Target, a bacterial glycoside hydrolase family 57 N-terminal domain-containing protein: MGFIKIKLKKRKDIVKFNFLYSLHQHLGWPRSDKYNPEQIYIYTTDDLFDINKKVLFRIKNWVSFDII

Starting binder, a nanobody, numbered like the target straight along its chain: QVQLVETGGGLVQPGGSLRLSCAASGFTGRVLPMGWARQVPGKGLEWVSYIASDGDTDYQDSVKGRFTISRDNAKSTVYLQMNSLKPEDTAVYYCATIEQDEDTGRIRNSWGQGTQVTVSS

Co-folded model of the target and the binder:
């Protein structure tokens, strides 16, 4: 179990990102940081990291964020 | 618990129009962001449209200019106006609302049961 961390450019996009991410098969569990909610930790398993990266690149077409 | 009910689906000829509705209940008066997704036969779910709590909208490229999402906050209802329909738009259309728990940061999605849209000659 590990995570991928992203930082959204706009806080208002937190829910939009989660809507788009949730449409893919059960890939992980996104959670916003308590103090910096535009920073999202996507908890997942090691075998799903590459799939998560591909999904994140697709979502970049509609939501601006950095993978950090 | 939030409940969502989609209506307005049906059979329509190519070039026709339909208006989908998504009525939400179980809210405590908050304006929630809402989205539409569709299940196309033989494919997975794909997003269609999104409306933020502040009213900002976005659309999947294949429906831009043809579909319009809107919301009536007094009725807790979201609409999807679908114009210039194509056979490729045939799908079960689902609406969803998304909430974020302020204490844990966890995201919760609520989905409707879906409404069938069929575009065929």

Every structure here is a computed model, and every effect comes from comparing the interface scores that a structure prediction model gives to the designs; nothing has been measured.

Problem: The starting design is the first running best. The mutant Q100H + T104Y replaces two residues in the binder's CDR3 loop. What happens to predicted affinity?

Solution: Predicted affinity rises with Q100H + T104Y, and the mutant becomes the running best. Q100 starts with a hydrogen bond to the target's S32. H100 keeps that bond and also lies against I14, a nonpolar residue on a target helix. T104 has no steady partner, while Y104 forms a hydrogen bond to R31 through its backbone. A likely reason for the gain is that histidine's ring can be polar toward S32 and still cover I14. The two replacements arrive together, so neither can claim the gain alone.

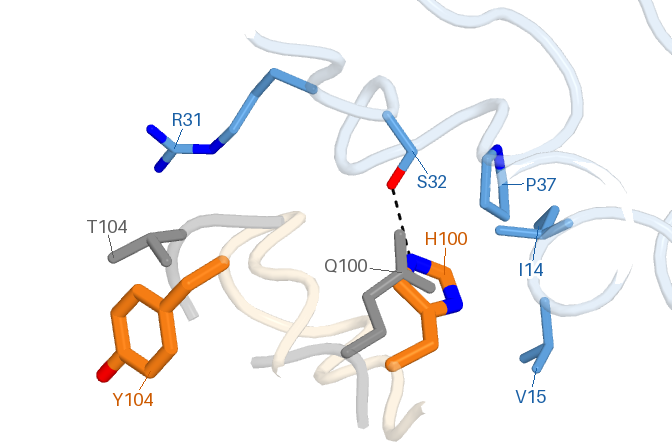
Close-up of Q100H + T104Y, with the old side chains in gray, the new ones in orange and the target's I14, V15, R31, S32 and P37 in blue. In every panel, a dashed line is a polar contact in that particular model; the text counts only contacts that most of the models share.

Problem: Two acidic binder residues become tyrosine in the mutant D56Y + E102Y, one in CDR2 and one in CDR3. Is predicted binding improved, unchanged or reduced?

Solution: Predicted binding is reduced by D56Y + E102Y, so the running best stays. D56 forms a salt bridge with the target's K12; Y56 loses it and only comes near K16. E102 sits close to R11 and K34 without a firm contact, and Y102 keeps just a loose approach to K34. The probable cost is charge: this face of the target is rich in lysine and arginine, and tyrosine has no negative charge to offer them.

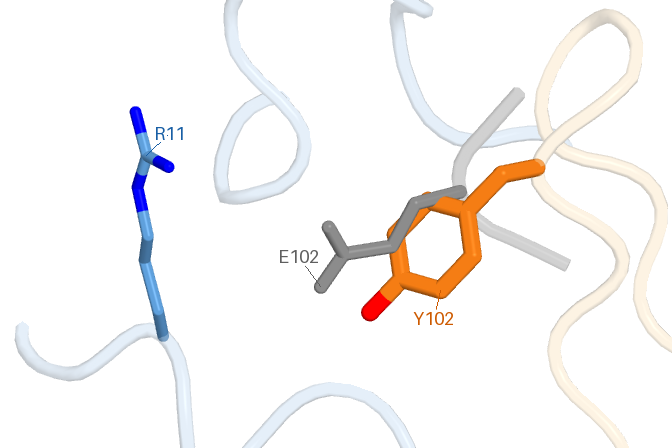
Close-up of E102Y beside the target's R11.

Problem: The mutant G35S + D54S puts serine at two binder positions, one in CDR1 and one in CDR2. How does it compare with the running best?

Solution: It does far worse: predicted affinity falls sharply with G35S + D54S, and the mutant is dropped. G35 sits at the edge of the target's F19, and S35 now presses against that ring. D54 gives up its salt bridge with K12, and S54 finds no steady partner. The extra contact at F19 clearly brings no benefit. Perhaps there is little room beside F19 for any side chain larger than glycine's single hydrogen, but the lost salt bridge is a second possible cause.

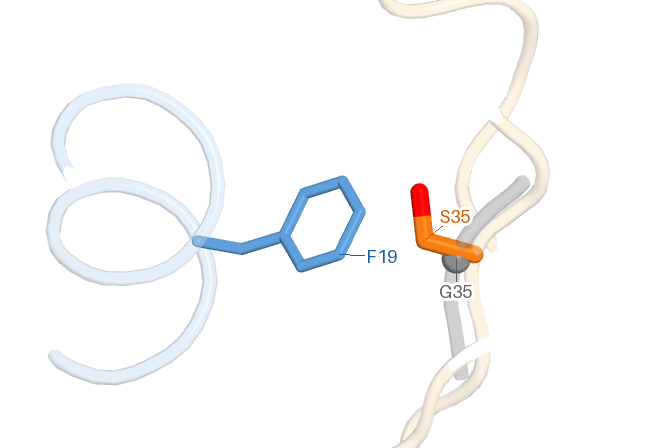
Close-up of G35S beside the target's F19.

Problem: D58Y + Y59M changes two neighboring residues in the binder's CDR2. Does predicted affinity rise or fall?

Solution: It falls, and by a wide margin, so D58Y + Y59M is not carried forward. In the running best, D58 lies along the target's K16 and forms a salt bridge with it, while Y59 makes only slight contact with W62. The model cannot place either new side chain reliably, so there are no new contacts to compare. One reasonable inference is that removing the negative charge at 58 leaves K16 without its partner.

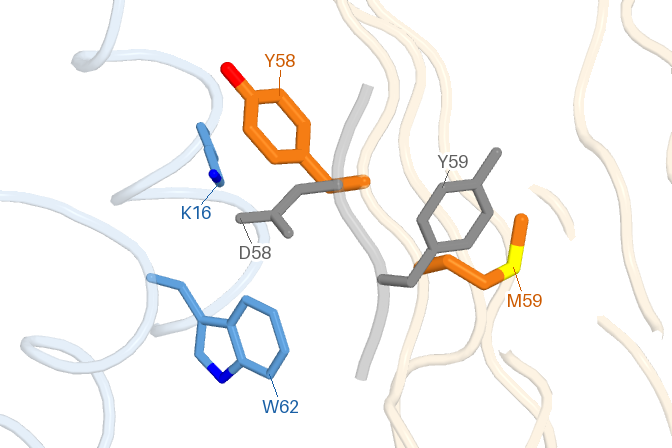
Close-up of D58Y + Y59M near the target's K16 and W62.

Problem: Position 35 in CDR1 changes again, this time to valine, alongside tyrosine at 54 in CDR2. What does G35V + D54Y do to predicted binding?

Solution: Predicted binding is greatly reduced by G35V + D54Y, and the running best stands. G35 has only a light touch on the target's F19, and D54 holds K12 through a salt bridge. Neither V35 nor Y54 settles into a trustworthy position. Valine is nonpolar, as F19 is, so polarity is unlikely to be the trouble at 35; size is the better guess. The change at 54 also removes a negative charge, and this mutant cannot separate the two effects.

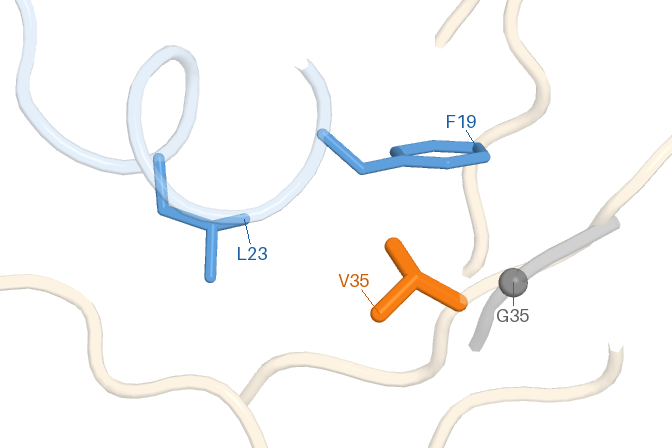
Close-up of G35V near the target's F19 and L23.

Problem: The mutant G35E + R106Q brings a long acidic side chain into CDR1 and takes a positive charge out of CDR3. Where does it rank against the running best?

Solution: Far below it. Predicted affinity drops heavily with G35E + R106Q, which is set aside. G35 is next to the target's F19, and R106 is loosely near R31, a residue of the same charge. Neither replacement gets a dependable placement in the model, so the contacts cannot explain the loss directly. Glutamate is both large and charged, which suits neither a tight spot nor an aromatic neighbor, and that may be the reason.

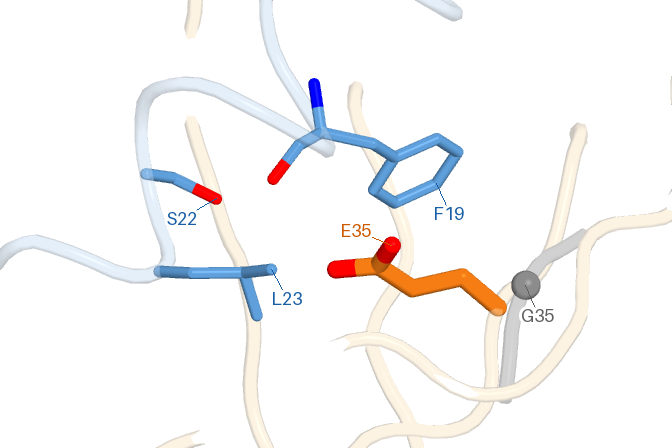
Close-up of G35E near the target's F19, S22 and L23.

Problem: D54N + D56L removes two negative charges from the binder's CDR2 at once. Is predicted binding improved, unchanged or reduced?

Solution: Reduced, and severely, so D54N + D56L does not replace the running best. Both aspartates form salt bridges with the target's K12, while N54 and L56 have no steady target contact. Other contacts go too: Y50 no longer lies against F19, Q60 leaves W62, and the backbone hydrogen bond from Y104 to R31 disappears. The simplest inference is that K12 needs at least one acidic partner, and here it loses both.

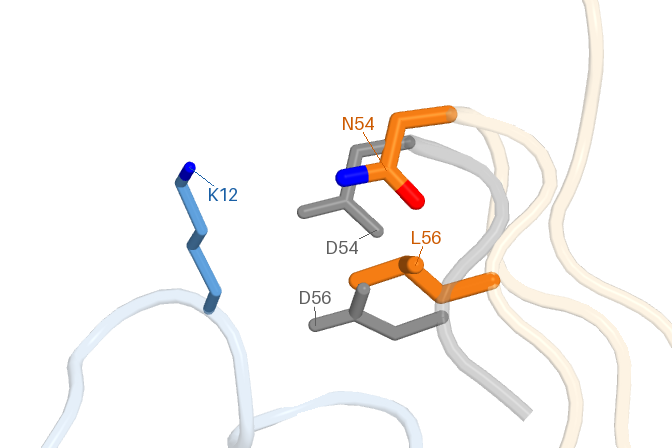
Close-up of D54N + D56L beside the target's K12.

Problem: In CDR3, the mutant Y104T + R106D restores the starting threonine at 104 and turns a positive residue negative at 106. What becomes of predicted affinity?

Solution: Predicted affinity rises, and Y104T + R106D becomes the running best. T104 keeps the hydrogen bond to the target's R31, which is no surprise, since the binder's backbone makes it rather than the side chain. At 106, arginine sat loosely near R31, and D106 now forms a salt bridge with it. H100 also gains contact with S32. Exchanging like charges for opposite ones is a plausible source of the gain, though the two replacements are not tested apart.

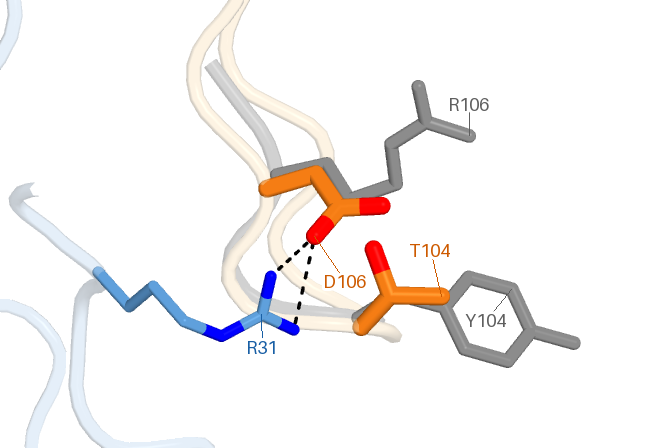
Close-up of Y104T + R106D beside the target's R31.

Problem: P33F + Y50W places larger aromatic side chains at one CDR1 and one CDR2 position. Does the running best change?

Solution: No. Predicted binding is far weaker with P33F + Y50W. In the running best, P33 rests on the target's V15, and Y50 covers K16 and F19. The model gives no reliable position for F33 or W50, so what they would touch is unknown. Both new side chains are bulkier than the old ones, and lack of space is the likeliest explanation, without showing which one is at fault.

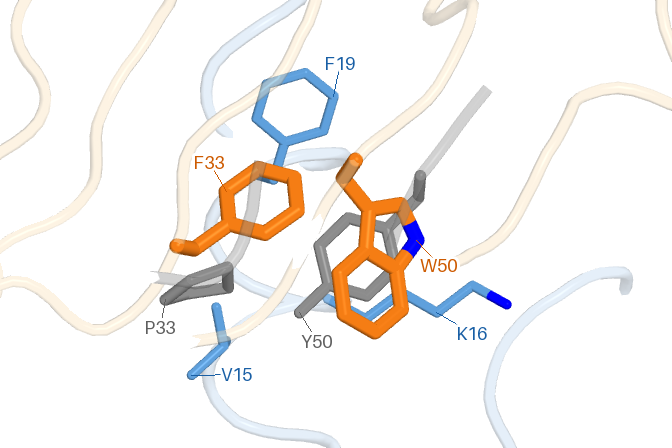
Close-up of P33F + Y50W near the target's V15, K16 and F19.

Problem: The mutant Y50F + N109P takes a hydroxyl group off the CDR2 ring and puts proline near the end of CDR3. How does predicted binding respond?

Solution: Predicted binding is improved, and Y50F + N109P is the new running best. F50 keeps the contacts with the target's K16 and F19 and adds V15. N109 gives up hydrogen bonds to N18 and S22, while P109 lies against S22. Nearby, I107 now also reaches P30 and R31, and W111 reaches S22, although Q60 loses W62. A fully nonpolar ring probably suits V15 and F19 better than one with a hydroxyl, but proline's share of the gain remains open.

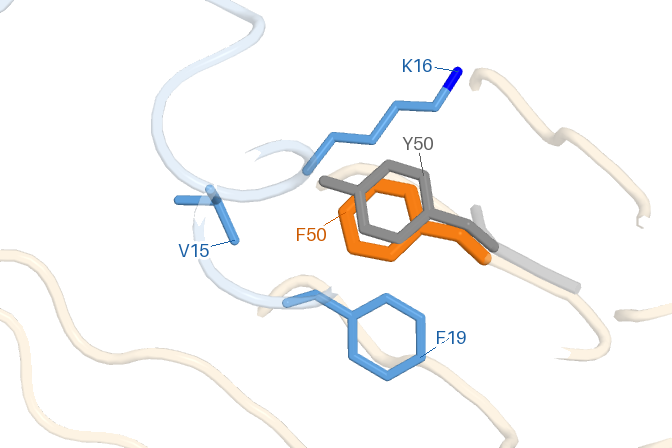
Close-up of Y50F against the target's V15, K16 and F19.

Problem: P33L + I107L introduces leucine in both CDR1 and CDR3. Does predicted affinity rise or fall?

Solution: It falls a long way, and P33L + I107L is rejected. L33 keeps P33's contact with the target's V15 and adds F19, while its neighbor L32 also reaches V15. Yet F50 loses V15, D54 loses its salt bridge with K12, and D58 no longer lies along K16. At 107, leucine gives up P30 and R31 and gains I14, keeping N18. The larger side chain at 33 may push the CDR2 contacts out of place, so that local gains are outweighed.

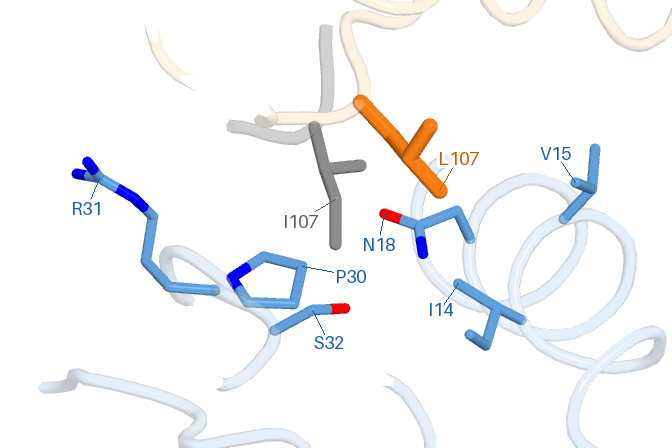
Close-up of I107L near the target's I14, V15, N18, P30, R31 and S32.

Problem: The same leucine at 107 now comes with tyrosine at 102, both in CDR3. What is the effect of E102Y + I107L?

Solution: Predicted affinity falls, though less drastically than with the previous mutant, and E102Y + I107L is not kept. E102 forms a salt bridge with the target's R11 in the running best; Y102 lies against P37 instead. L107 touches the same residues as I107, namely N18, P30 and R31, so its contacts do not account for the loss. H100 also loses its packing against S32. The missing negative charge opposite R11 is the most likely cost.

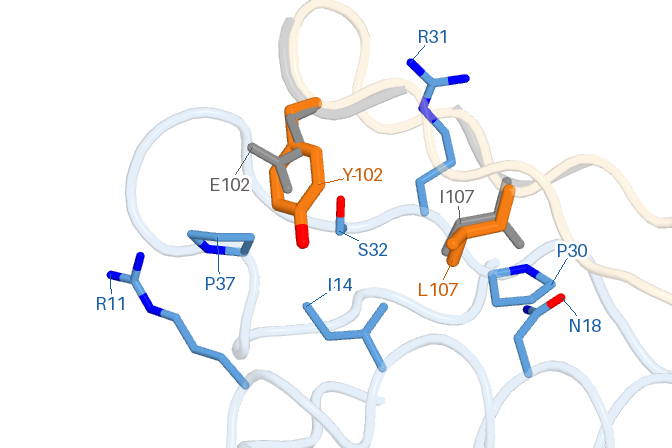
Close-up of E102Y + I107L near the target's R11, I14, N18, P30, R31, S32 and P37.

Problem: D106R + I107L returns arginine to position 106 and again sets leucine beside it. Can it overtake the running best?

Solution: It cannot; predicted binding is reduced with D106R + I107L. D106 has a salt bridge with the target's R31, whereas R106 only hovers near that residue. L107 once more keeps the contacts of I107. Elsewhere, E102 loses its salt bridge with R11, and H100 its packing on S32. Losing two pairings of opposite charge together may explain the drop, but the effect of leucine is not isolated.

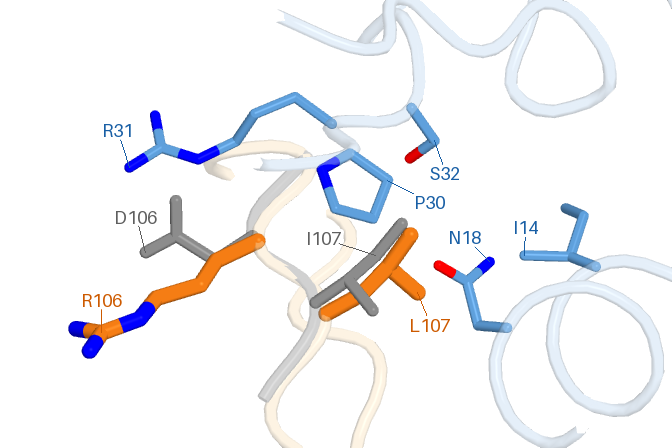
Close-up of D106R + I107L near the target's I14, N18, P30, R31 and S32.

Problem: The mutant D54S + D103N removes one negative charge from CDR2 and another from CDR3. Is predicted binding changed?

Solution: It is essentially unchanged, so D54S + D103N does not displace the running best. S54 loses the salt bridge with the target's K12, and N103 stays loosely near K34, just as D103 does. E102 also lets go of R11. That these losses cost so little may be because D56 still offers K12 a negative charge.

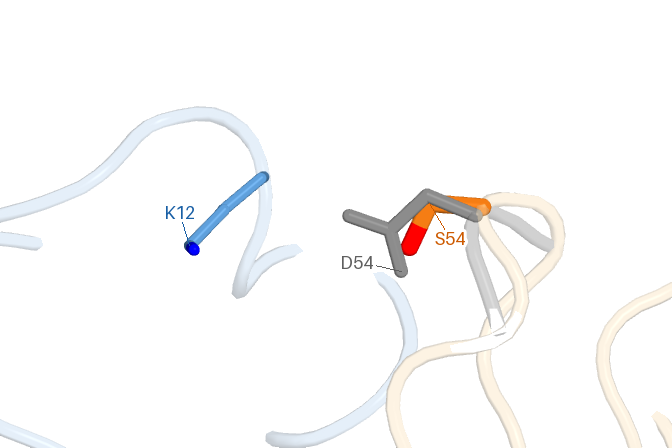
Close-up of D54S beside the target's K12.

Problem: P33L returns, now joined by a glutamate in CDR2. How does P33L + A52E fare?

Solution: Very poorly: predicted affinity is much lower with P33L + A52E, and the running best holds. L33 again touches both V15 and F19 of the target, and E52 comes loosely near K12, V15 and K16. I107 gains I14. Meanwhile F50 loses V15, and D58 loses K16 entirely, salt bridge included. A new acid close to two lysines does not seem to make up for an established pairing that breaks.

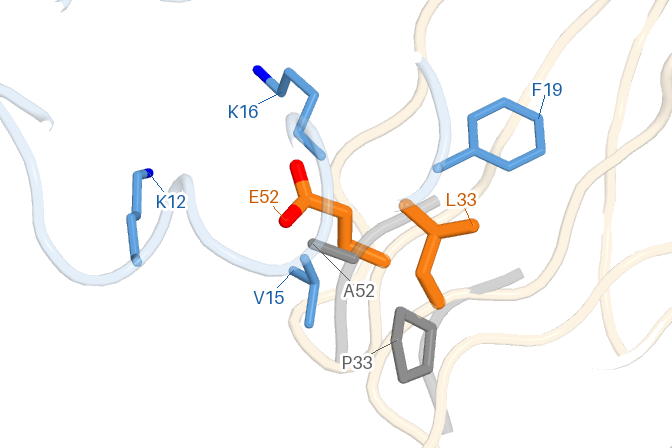
Close-up of P33L + A52E near the target's K12, V15, K16 and F19.

Problem: F50V + I98F shrinks a CDR2 side chain and enlarges a CDR3 one. Does the exchange help predicted binding?

Solution: Predicted binding is strongly reduced by F50V + I98F, which goes no further. F50 covers the target's V15, K16 and F19, and V50 reaches only F19. I98 touches V15, N18 and F19, and F98 loses V15. The damage spreads, as D54 loses K12, H100 loses its packing on S32, and I107 loses R31, while W111 gains F19. Valine is probably too small to cover the patch that phenylalanine fills, and F98 does not restore the contact with V15.

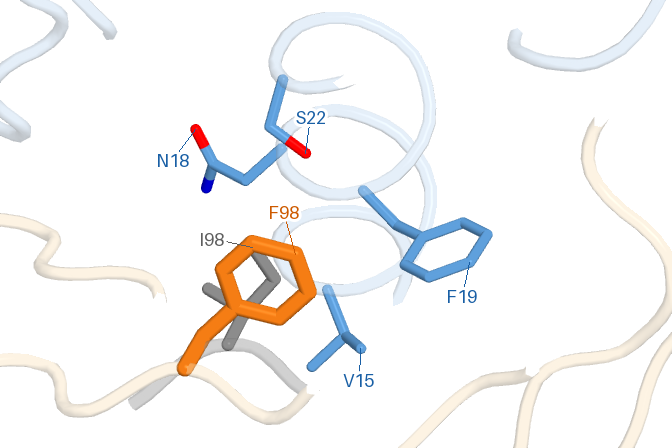
Close-up of I98F near the target's V15, N18, F19 and S22.

Problem: Tryptophan is tried again at 50 in CDR2, this time with aspartate at 105 in CDR3. What does F50W + G105D do?

Solution: Predicted affinity falls steeply, and F50W + G105D is discarded. W50 touches the same target residues as F50, so the contacts at 50 give no explanation. The clearer change is at 105, where the glycine's backbone forms hydrogen bonds with S32. D105 has none of them and only comes near K34. H100 also loses S32, and I98 loses N18, though Q60 regains W62. The broken hydrogen bonds at S32 are the likeliest cause, but the larger ring at 50 is not cleared.

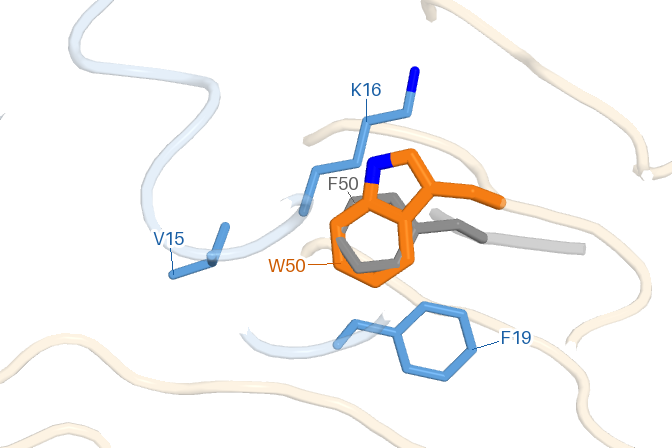
Close-up of F50W against the target's V15, K16 and F19.

Problem: D106R + R108E reverses the charge at two CDR3 positions. Which way does predicted affinity move?

Solution: Hardly at all: predicted affinity is about the same with D106R + R108E, and the running best is kept. D106 gives up its salt bridge with the target's R31, and R106 has no steady contact. Position 108 touches nothing firmly before or after. The contacts do not explain why losing the salt bridge costs so little here.

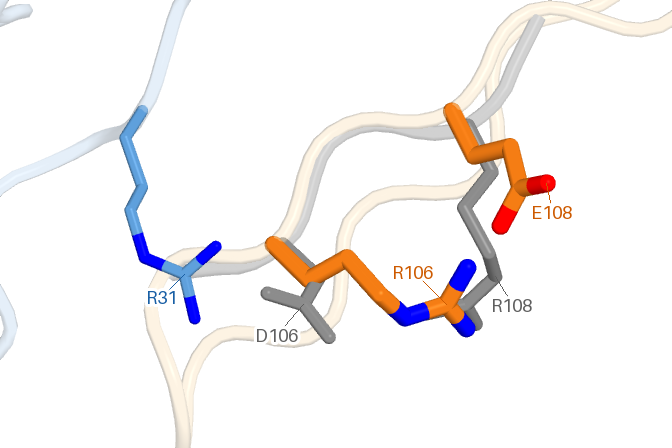
Close-up of D106R + R108E near the target's R31.

The overall best is therefore the mutant that brought in Y50F + N109P. It differs from the starting design by Y50F, Q100H, R106D and N109P, and its predicted binding is far better than the start's.

Final design: QVQLVETGGGLVQPGGSLRLSCAASGFTGRVLPMGWARQVPGKGLEWVSFIASDGDTDYQDSVKGRFTISRDNAKSTVYLQMNSLKPEDTAVYYCATIEHDEDTGDIRPSWGQGTQVTVSS

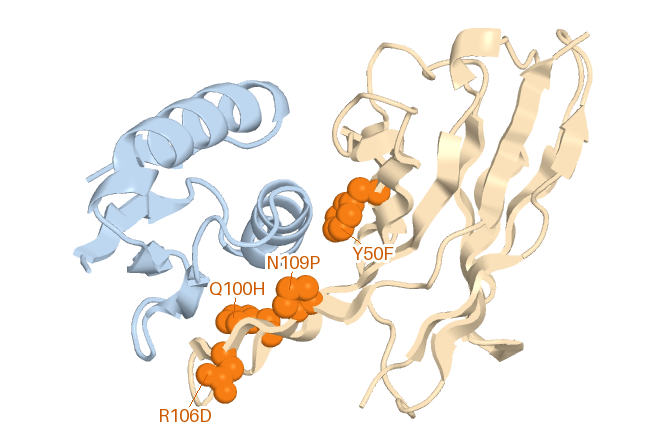
The whole final complex, with the target in pale blue, the binder in pale orange and the side chains that differ from the start shown as orange spheres.

Taken together, the predictions favor a binder that covers a greasy strip on this target and answers the positive charges around it. The strip centers on V15 and F19. Phenylalanine at 50 is the best side chain tried there: valine covers less, and tryptophan appears only in mutants that do far worse, always with a second replacement. Proline at 33 is worth keeping, since both mutants with leucine and the one with phenylalanine lose heavily. Glycine at 35 looks equally sensitive, as serine, valine and glutamate all come with large losses. Isoleucine at 98 and 107 belongs to the best design, though no mutant tests either position alone. The framework residues L45, W47 and W111 also lie against the nonpolar surface, and none of them is varied.

For the charged rim, the predictions favor acids. Keep aspartate at 56 and 58 for K12 and K16, and glutamate at 102 for R11. Aspartate at 54 seems dispensable while D56 remains, but losing both goes badly. Aspartate at 106 pairs with R31 and arrives with a gain, yet the last mutant loses that pairing at no clear cost, so its value is uncertain. Near S32, the best design uses histidine at 100 and the backbone of glycine at 105. Proline at 109 comes with an improvement that it shares with F50.

What to avoid, on these predictions, is extra bulk at 33 or 35, uncharged replacements for the acids facing K12, K16 and R11, and any trade that wins one new contact by disturbing several established ones.